# A minibinder against HigA from Tannerella

The starting design is a 91-residue minibinder that lays its first strand alongside a strand of its target, the killer suppression protein HigA from Tannerella.

Target sequence: MHLFFANSQLEKLCTSHERAVKKYGARCADILFYRLMQMEEAKDLVELSQQAGRFHSLAGNRKGQWACSLLGGLRLIFVPGAHGEMVLKEITAPYLTITEITDYHH

Starting design: PSEEFLYRVARELRELIRRNPGYFVIRGQNAGSLSDEEIDRQLAEALRDIARFMEESSEDLDDAYFVLRLPDGTVVVLPMDVVMEVMRRLQ

Co-folded model of the target and the binder:
Amino acid sequence: MHLFFANSQLEKLCTSHERAVKKYGARCADILFYRLMQMEEAKDLVELSQQAGRFHSLAGNRKGQWACSLLGGLRLIFVPGAHGEMVLKEITAPYLTITEITDYHH
Amino acid sequence: PSEEFLYRVARELRELIRRNPGYFVIRGQNAGSLSDEEIDRQLAEALRDIARFMEESSEDLDDAYFVLRLPDGTVVVLPMDVVMEVMRRLQ
Repeated sequence: MHLFFANSQLEKLCTSHERAVKKYGARCADILFYRLMQMEEAKDLVELSQQAGRFHSLAGNRKGQWACSLLGGLRLIFVPGAHGEMVLKEITAPYLTITEITDYHH
Repeated sequence: PSEEFLYRVARELRELIRRNPGYFVIRGQNAGSLSDEEIDRQLAEALRDIARFMEESSEDLDDAYFVLRLPDGTVVVLPMDVVMEVMRRLQ
């Protein structure tokens, strides 16, 4: 799938391994870039959800968002779709927008 | 649909978003704040694109949503059932 980013800071972190290492450390940065590769190479969310990394949709007040695991409690959050898109069905979305890297303590 | 109508819908959607941010708003890191007027302008522009899509397509929108990235990096997900309900109510 093709990746977009909610803001330029996320784009810089997700396109520069050096910046990711500086912010998250080498091990987490390696995992982040592997997750990004998995997302770029997967045909759709069905294929992606079958891969390692705990790719899954979120529930409750985060319904419509997706997550995958980084190092420890860190998660990469994304949405199926891109700016200005009418998304008819999320499982067929050809685009993903990365919105957040956040730490969940649970 | 008139510009005035689109802004009425935009204001109502902004109030719903404000009361229910977890349903509509997916925040990026370092998201700032926008004025109500700027949010309404962005929502009205999105609603104009939505209205065009609805006129040009007969697709079922029950499970559809529209993705809007605001200038501050905030991502808003607009479920079409909510958008259509607000439009119907304010018509």

Binder Y65 and V67 pair through backbone hydrogen bonds with target G84, E85 and V87. Binder I50, F53, F66 and M80 gather around target M86, while binder F53, E59 and A64 meet target L88. A binder loop reaches target Q9, N61, Q65, V79 and T99.

All structures and rankings here are predictions, with no measured affinities behind them. Each design mutates the best binder so far, called the template, and is compared with it.

## 1. F66->Y

Binder F66, in the first strand, lies against target G84, E85 and M86. With tyrosine there, the design ranks about level with the template, which is retained. The new ring meets the same residues, suggesting that the added hydroxyl fits but contributes little.

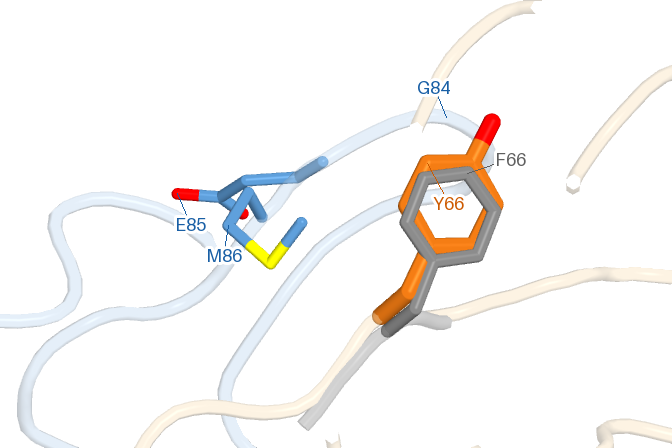
F66->Y beside target G84, E85 and M86, with the old side chain gray, the new one orange and target residues blue. The close-ups each come from a single predicted structure, whose polar contacts are dashed; the text follows the consensus of the predictions, so the two can differ.

## 2. R69->P

Further along that strand, binder R69 touches target A6 and H83 and makes a backbone hydrogen bond to the latter. The calculation strongly disfavors proline and finds no reliable placement for the binder. Proline lacks an amide hydrogen and restricts the backbone, so it probably disrupts the strand pairing.

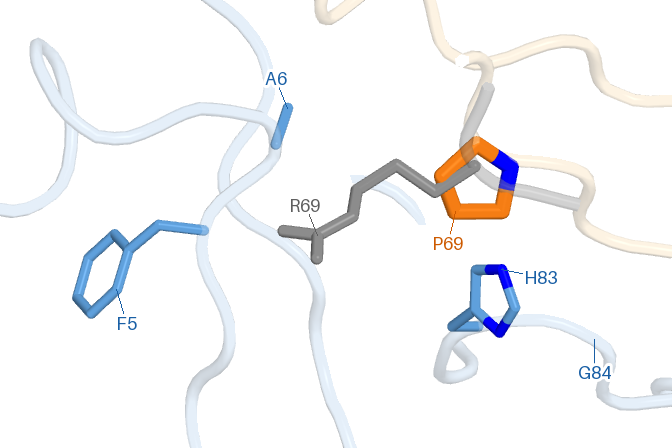
R69->P with target F5, A6, H83 and G84.

## 3. F24->L

Binder F24 is a loop residue without lasting contact with the target. The leucine design ranks far lower, and its bound arrangement is uncertain. Interface contacts do not explain this; the ring may support the binder's own fold.

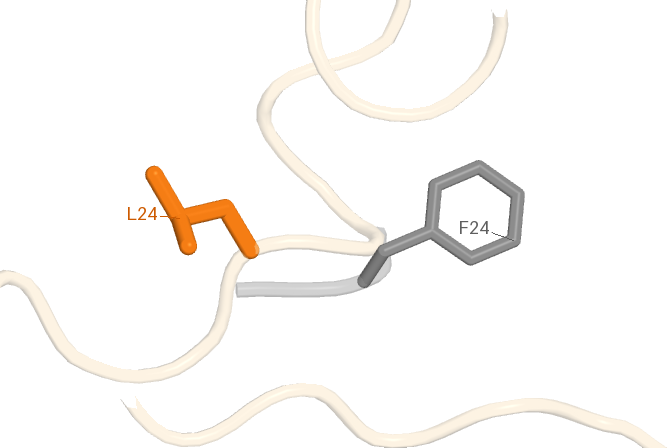
F24->L laid onto the template's pose, with no target residue near enough to draw.

## 4. V67->R

In the first strand, binder V67 rests against target G81 and A82 while its backbone pairs with target G84 and E85. Arginine is heavily disfavored, and no dependable complex emerges. A long, charged side chain probably fits poorly where compact, strand-favoring valine sits close to the target loop.

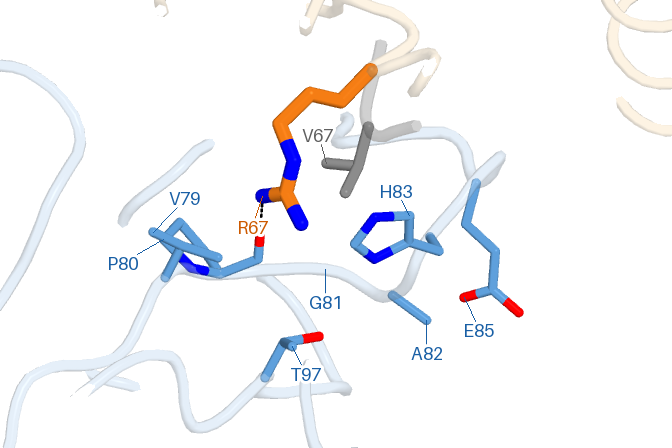
V67->R among target V79, P80, G81, A82, H83, E85 and T97.

## 5. M80->K

From the third helix, binder M80 reaches target M86. Lysine sends the design far down the ranking and leaves its docking unresolved. The likely cost is a charge placed within the nonpolar cluster around the target methionine.

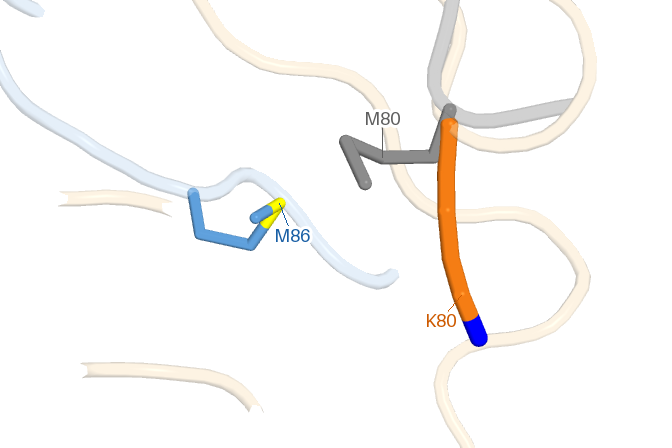
M80->K laid onto the template's pose, beside target M86.

## 6. Q29->I/F53->A

Binder loop residue Q29 grazes target N7, Q9 and L10, and binder F53, in the second helix, contacts target M86 and L88. The ranking is essentially unchanged, so the starting design remains the template.

Isoleucine settles against target L10, while alanine keeps target M86 but gives up L88. Both mutations may be neutral, or a gain may offset a loss.

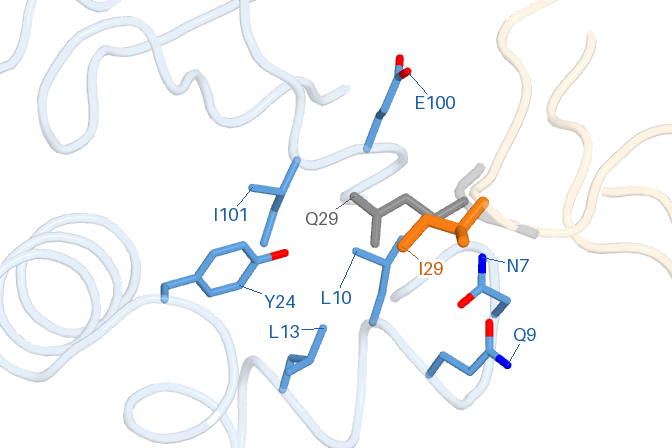
Q29->I with nearby target residues, including N7, Q9 and L10.

## 7. V77->L

Binder V77, in the second strand, only just reaches target V79. Leucine is strongly favored by the calculation, and this design becomes the template.

The new side chain contacts target G64, although binder F53 loses touch with target L88. Leucine is one carbon longer than valine and plausibly fills space beside the paired strands, where a target glycine leaves the backbone accessible.

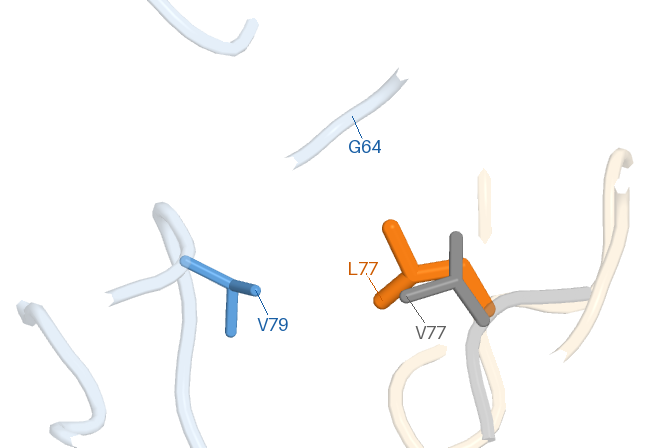
V77->L with target G64 and V79.

## 8. F66->L

The ring of binder F66 covers target G84, E85 and M86. Replacing it with leucine ranks far lower, with no trustworthy bound position. Since tyrosine is tolerated in design 1, the site appears to need a broad aromatic face, which a branched aliphatic group cannot supply.

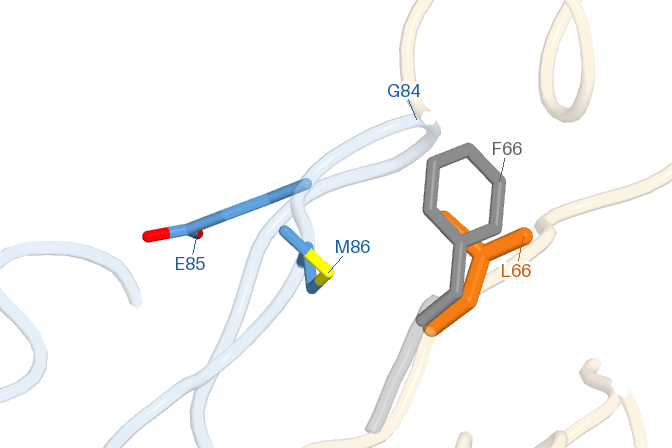
F66->L against target G84, E85 and M86.

## 9. L68->T/G73->W

Binder L68, in the first strand, brushes target H83, and binder G73, in the second, skims target A6 and N7. The pair is disfavored by a wide margin.

Threonine stays marginal, while tryptophan presses against target A6 and N7. Binder F53 regains target L88, but binder R69 loses target A6 and binder V75 loses target T99. The indole may displace its neighbors, or threonine may weaken the binder's core; the effects cannot be separated.

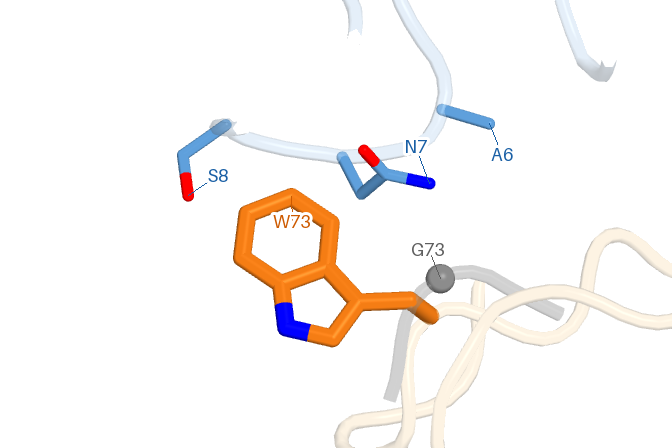
G73->W beside target A6, N7 and S8.

## 10. D81->P

Binder D81, in the third helix, makes no persistent contact with the target. The proline design ranks higher and takes over as the template. Proline also stays clear of the target, so contacts offer no explanation. It may stiffen the backbone next to binder M80, as proline often suits the beginning of a helix.

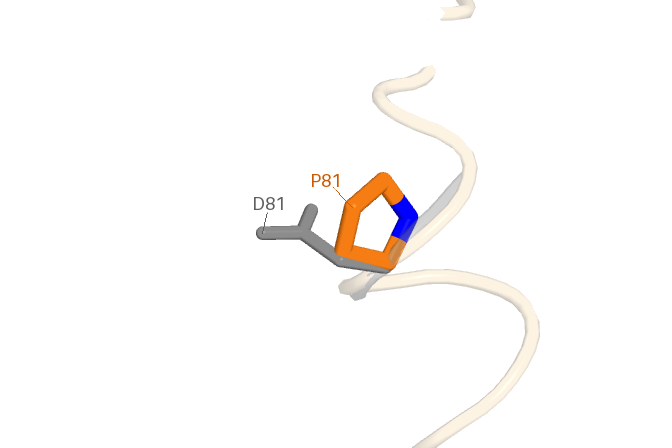
D81->P, with no target residue close enough to show.

## 11. G22->L/L77->Y

Binder loop residue G22 lightly touches the target loop from G60 to K63, and binder L77 sits on target G64. Together the mutations rank far below the template.

Leucine at binder position 22 meets target N61. The tyrosine trades target G64 for V79 and a hydrogen bond to the backbone of target P80, while binder V75 loses target T99. The ring may be too bulky, or the loop may need glycine's flexibility. New contacts alone do not ensure a better design.

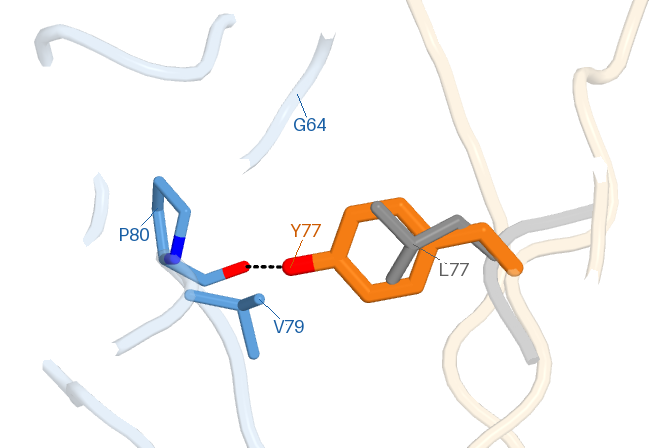
L77->Y with target G64, V79 and P80.

## 12. Q29->G/L68->F

In this template, binder Q29 hydrogen-bonds to target Q9, and binder L68 lies at the fringe of target H83. The calculation disfavors the combination.

Glycine loses the bond and merely grazes target N7, while phenylalanine makes only faint contact with target H83 and G84. A looser loop is a plausible cause, though crowding by the new ring could also contribute.

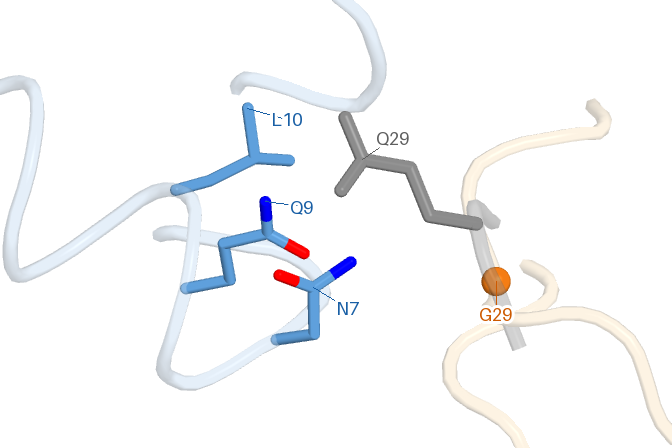
Q29->G near target N7, Q9 and L10.

## 13. D60->N

Binder D60 sits in a loop, in glancing contact with target L88. Asparagine leaves the ranking much as it is and is not carried forward. The contact remains slight, which suggests that the charge at this peripheral position matters little.

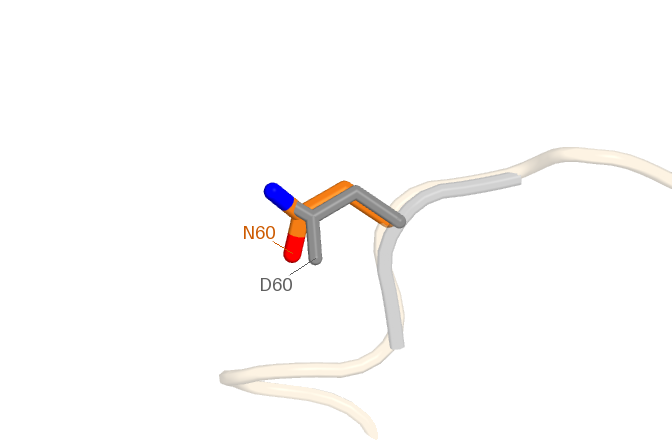
D60->N, with no target residue within drawing range.

## 14. F66->Y

Binder F66 still lies over target G84, E85 and M86 in a template that now carries L77 and P81. Tyrosine is neither favored nor disfavored, and phenylalanine stays. The contacts are preserved, again pointing to the shared six-membered ring as the useful feature.

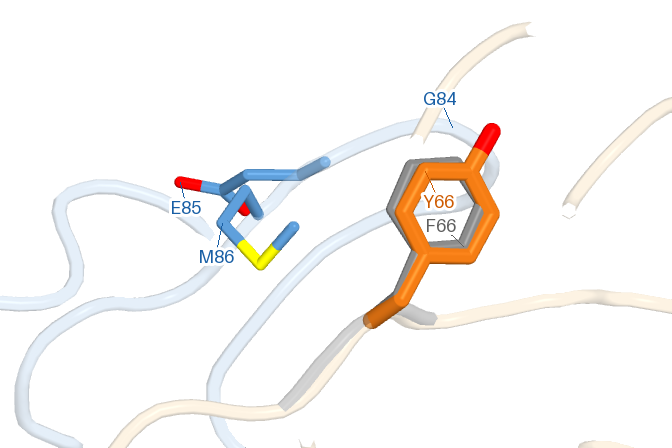
F66->Y alongside target G84, E85 and M86.

## 15. R69->L/M80->W

Binder R69 engages target A6 and H83, and binder M80 leans on target M86. This design ranks lower than the template.

Both replacements keep those contacts, including the backbone hydrogen bond to target H83, but binder E59 parts from target L88. Tryptophan may crowd the cluster around target M86, although the loss of arginine could equally be responsible.

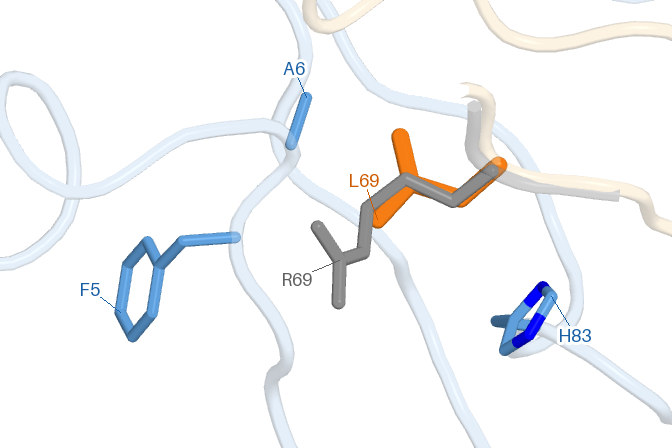
R69->L with target F5, A6 and H83.

## 16. R27->P/P79->F

Binder loop residue R27 has a faint contact with target T99, while binder P79, in the second strand, has no regular target partner. The calculation favors this pair, and both mutations enter the template.

The new proline remains marginal to target T99, and phenylalanine lies against target K63, plausibly along the lysine's hydrocarbon stem. That packing, a stiffer loop or both could account for the gain.

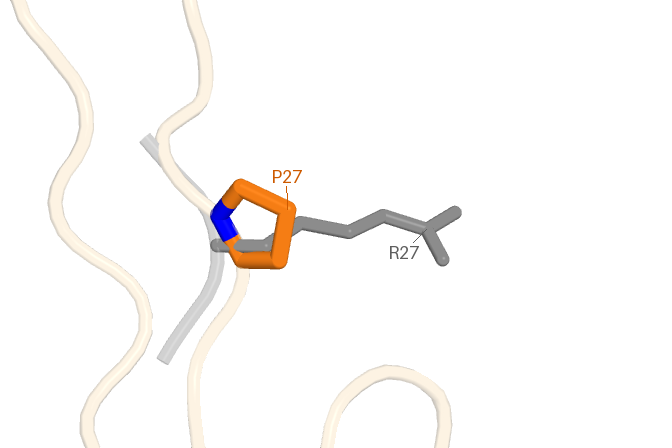
R27->P, with no target residue near enough to appear.

## 17. F79->W

Binder F79 now rests on target K63. Enlarging it to tryptophan ranks lower, so the template keeps phenylalanine. The indole touches the same lysine, leaving the decline unexplained by contacts; its greater bulk may fit less well.

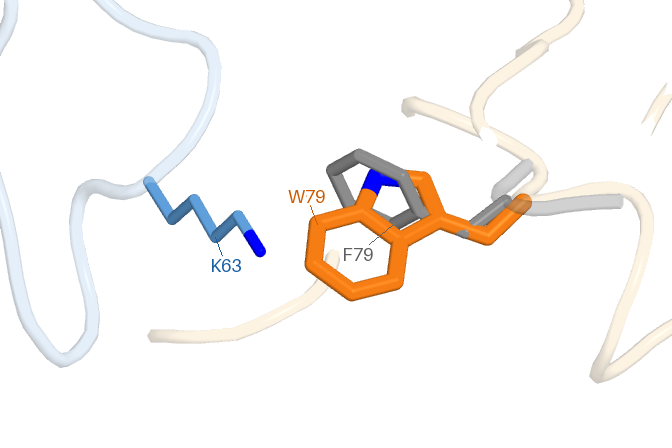
F79->W next to target K63.

## 18. F66->H/G73->I

Binder F66 spans target G84, E85 and M86, and binder G73 is the residue that skims target A6 and N7 in an earlier template. The double mutation is strongly disfavored, and the binder cannot be placed with confidence.

Histidine is smaller and more polar than phenylalanine and may cover the target strand poorly. Isoleucine may also be hard to fit in place of glycine, so neither can be blamed alone.

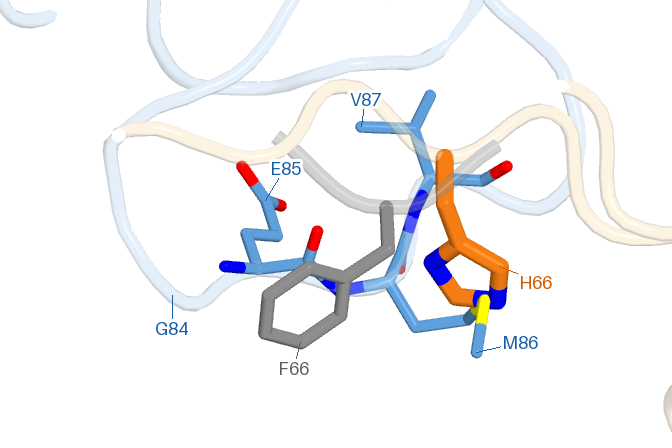
F66->H laid onto the template's pose, with target G84, E85, M86 and V87.

## The final design and what HigA asks of a binder

Design 16 is the best of the series. It carries R27->P/V77->L/P79->F/D81->P, ranks far above the start and has a confidently predicted interface.

Final sequence: PSEEFLYRVARELRELIRRNPGYFVIPGQNAGSLSDEEIDRQLAEALRDIARFMEESSEDLDDAYFVLRLPDGTVVLLFMPVVMEVMRRLQ

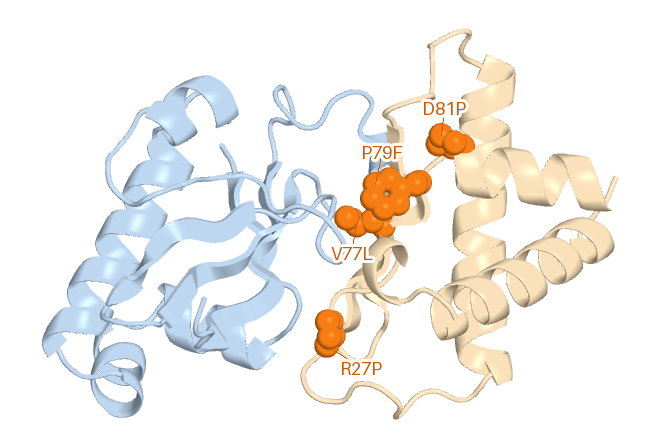
The final complex, with the target pale blue, the binder pale orange and side chains that differ from the start as orange spheres.

The predictions favor a binder strand, from Y65 to R69, that hydrogen-bonds along target H83 to V87. Within it they prefer phenylalanine or tyrosine at position 66, compact valine at 67 and a backbone free to hydrogen-bond at 69. Target M86 is best given nonpolar surroundings, here binder I50, F53, F66 and M80.

On the binder's second strand, leucine at 77, against target G64 and V79, gives the clearest predicted gain from a single mutation. Phenylalanine at binder position 79 suits target K63 better than tryptophan does. Away from direct contact, the calculation prefers binder F24 and P81, perhaps for the fold's sake.

The binder substitutions to avoid, by these predictions, are leucine at 24 or 66, arginine at 67, proline at 69 and lysine at 80. Bulky replacements for binder G73 and tyrosine at 77 are also suspect, though they appear only alongside other mutations.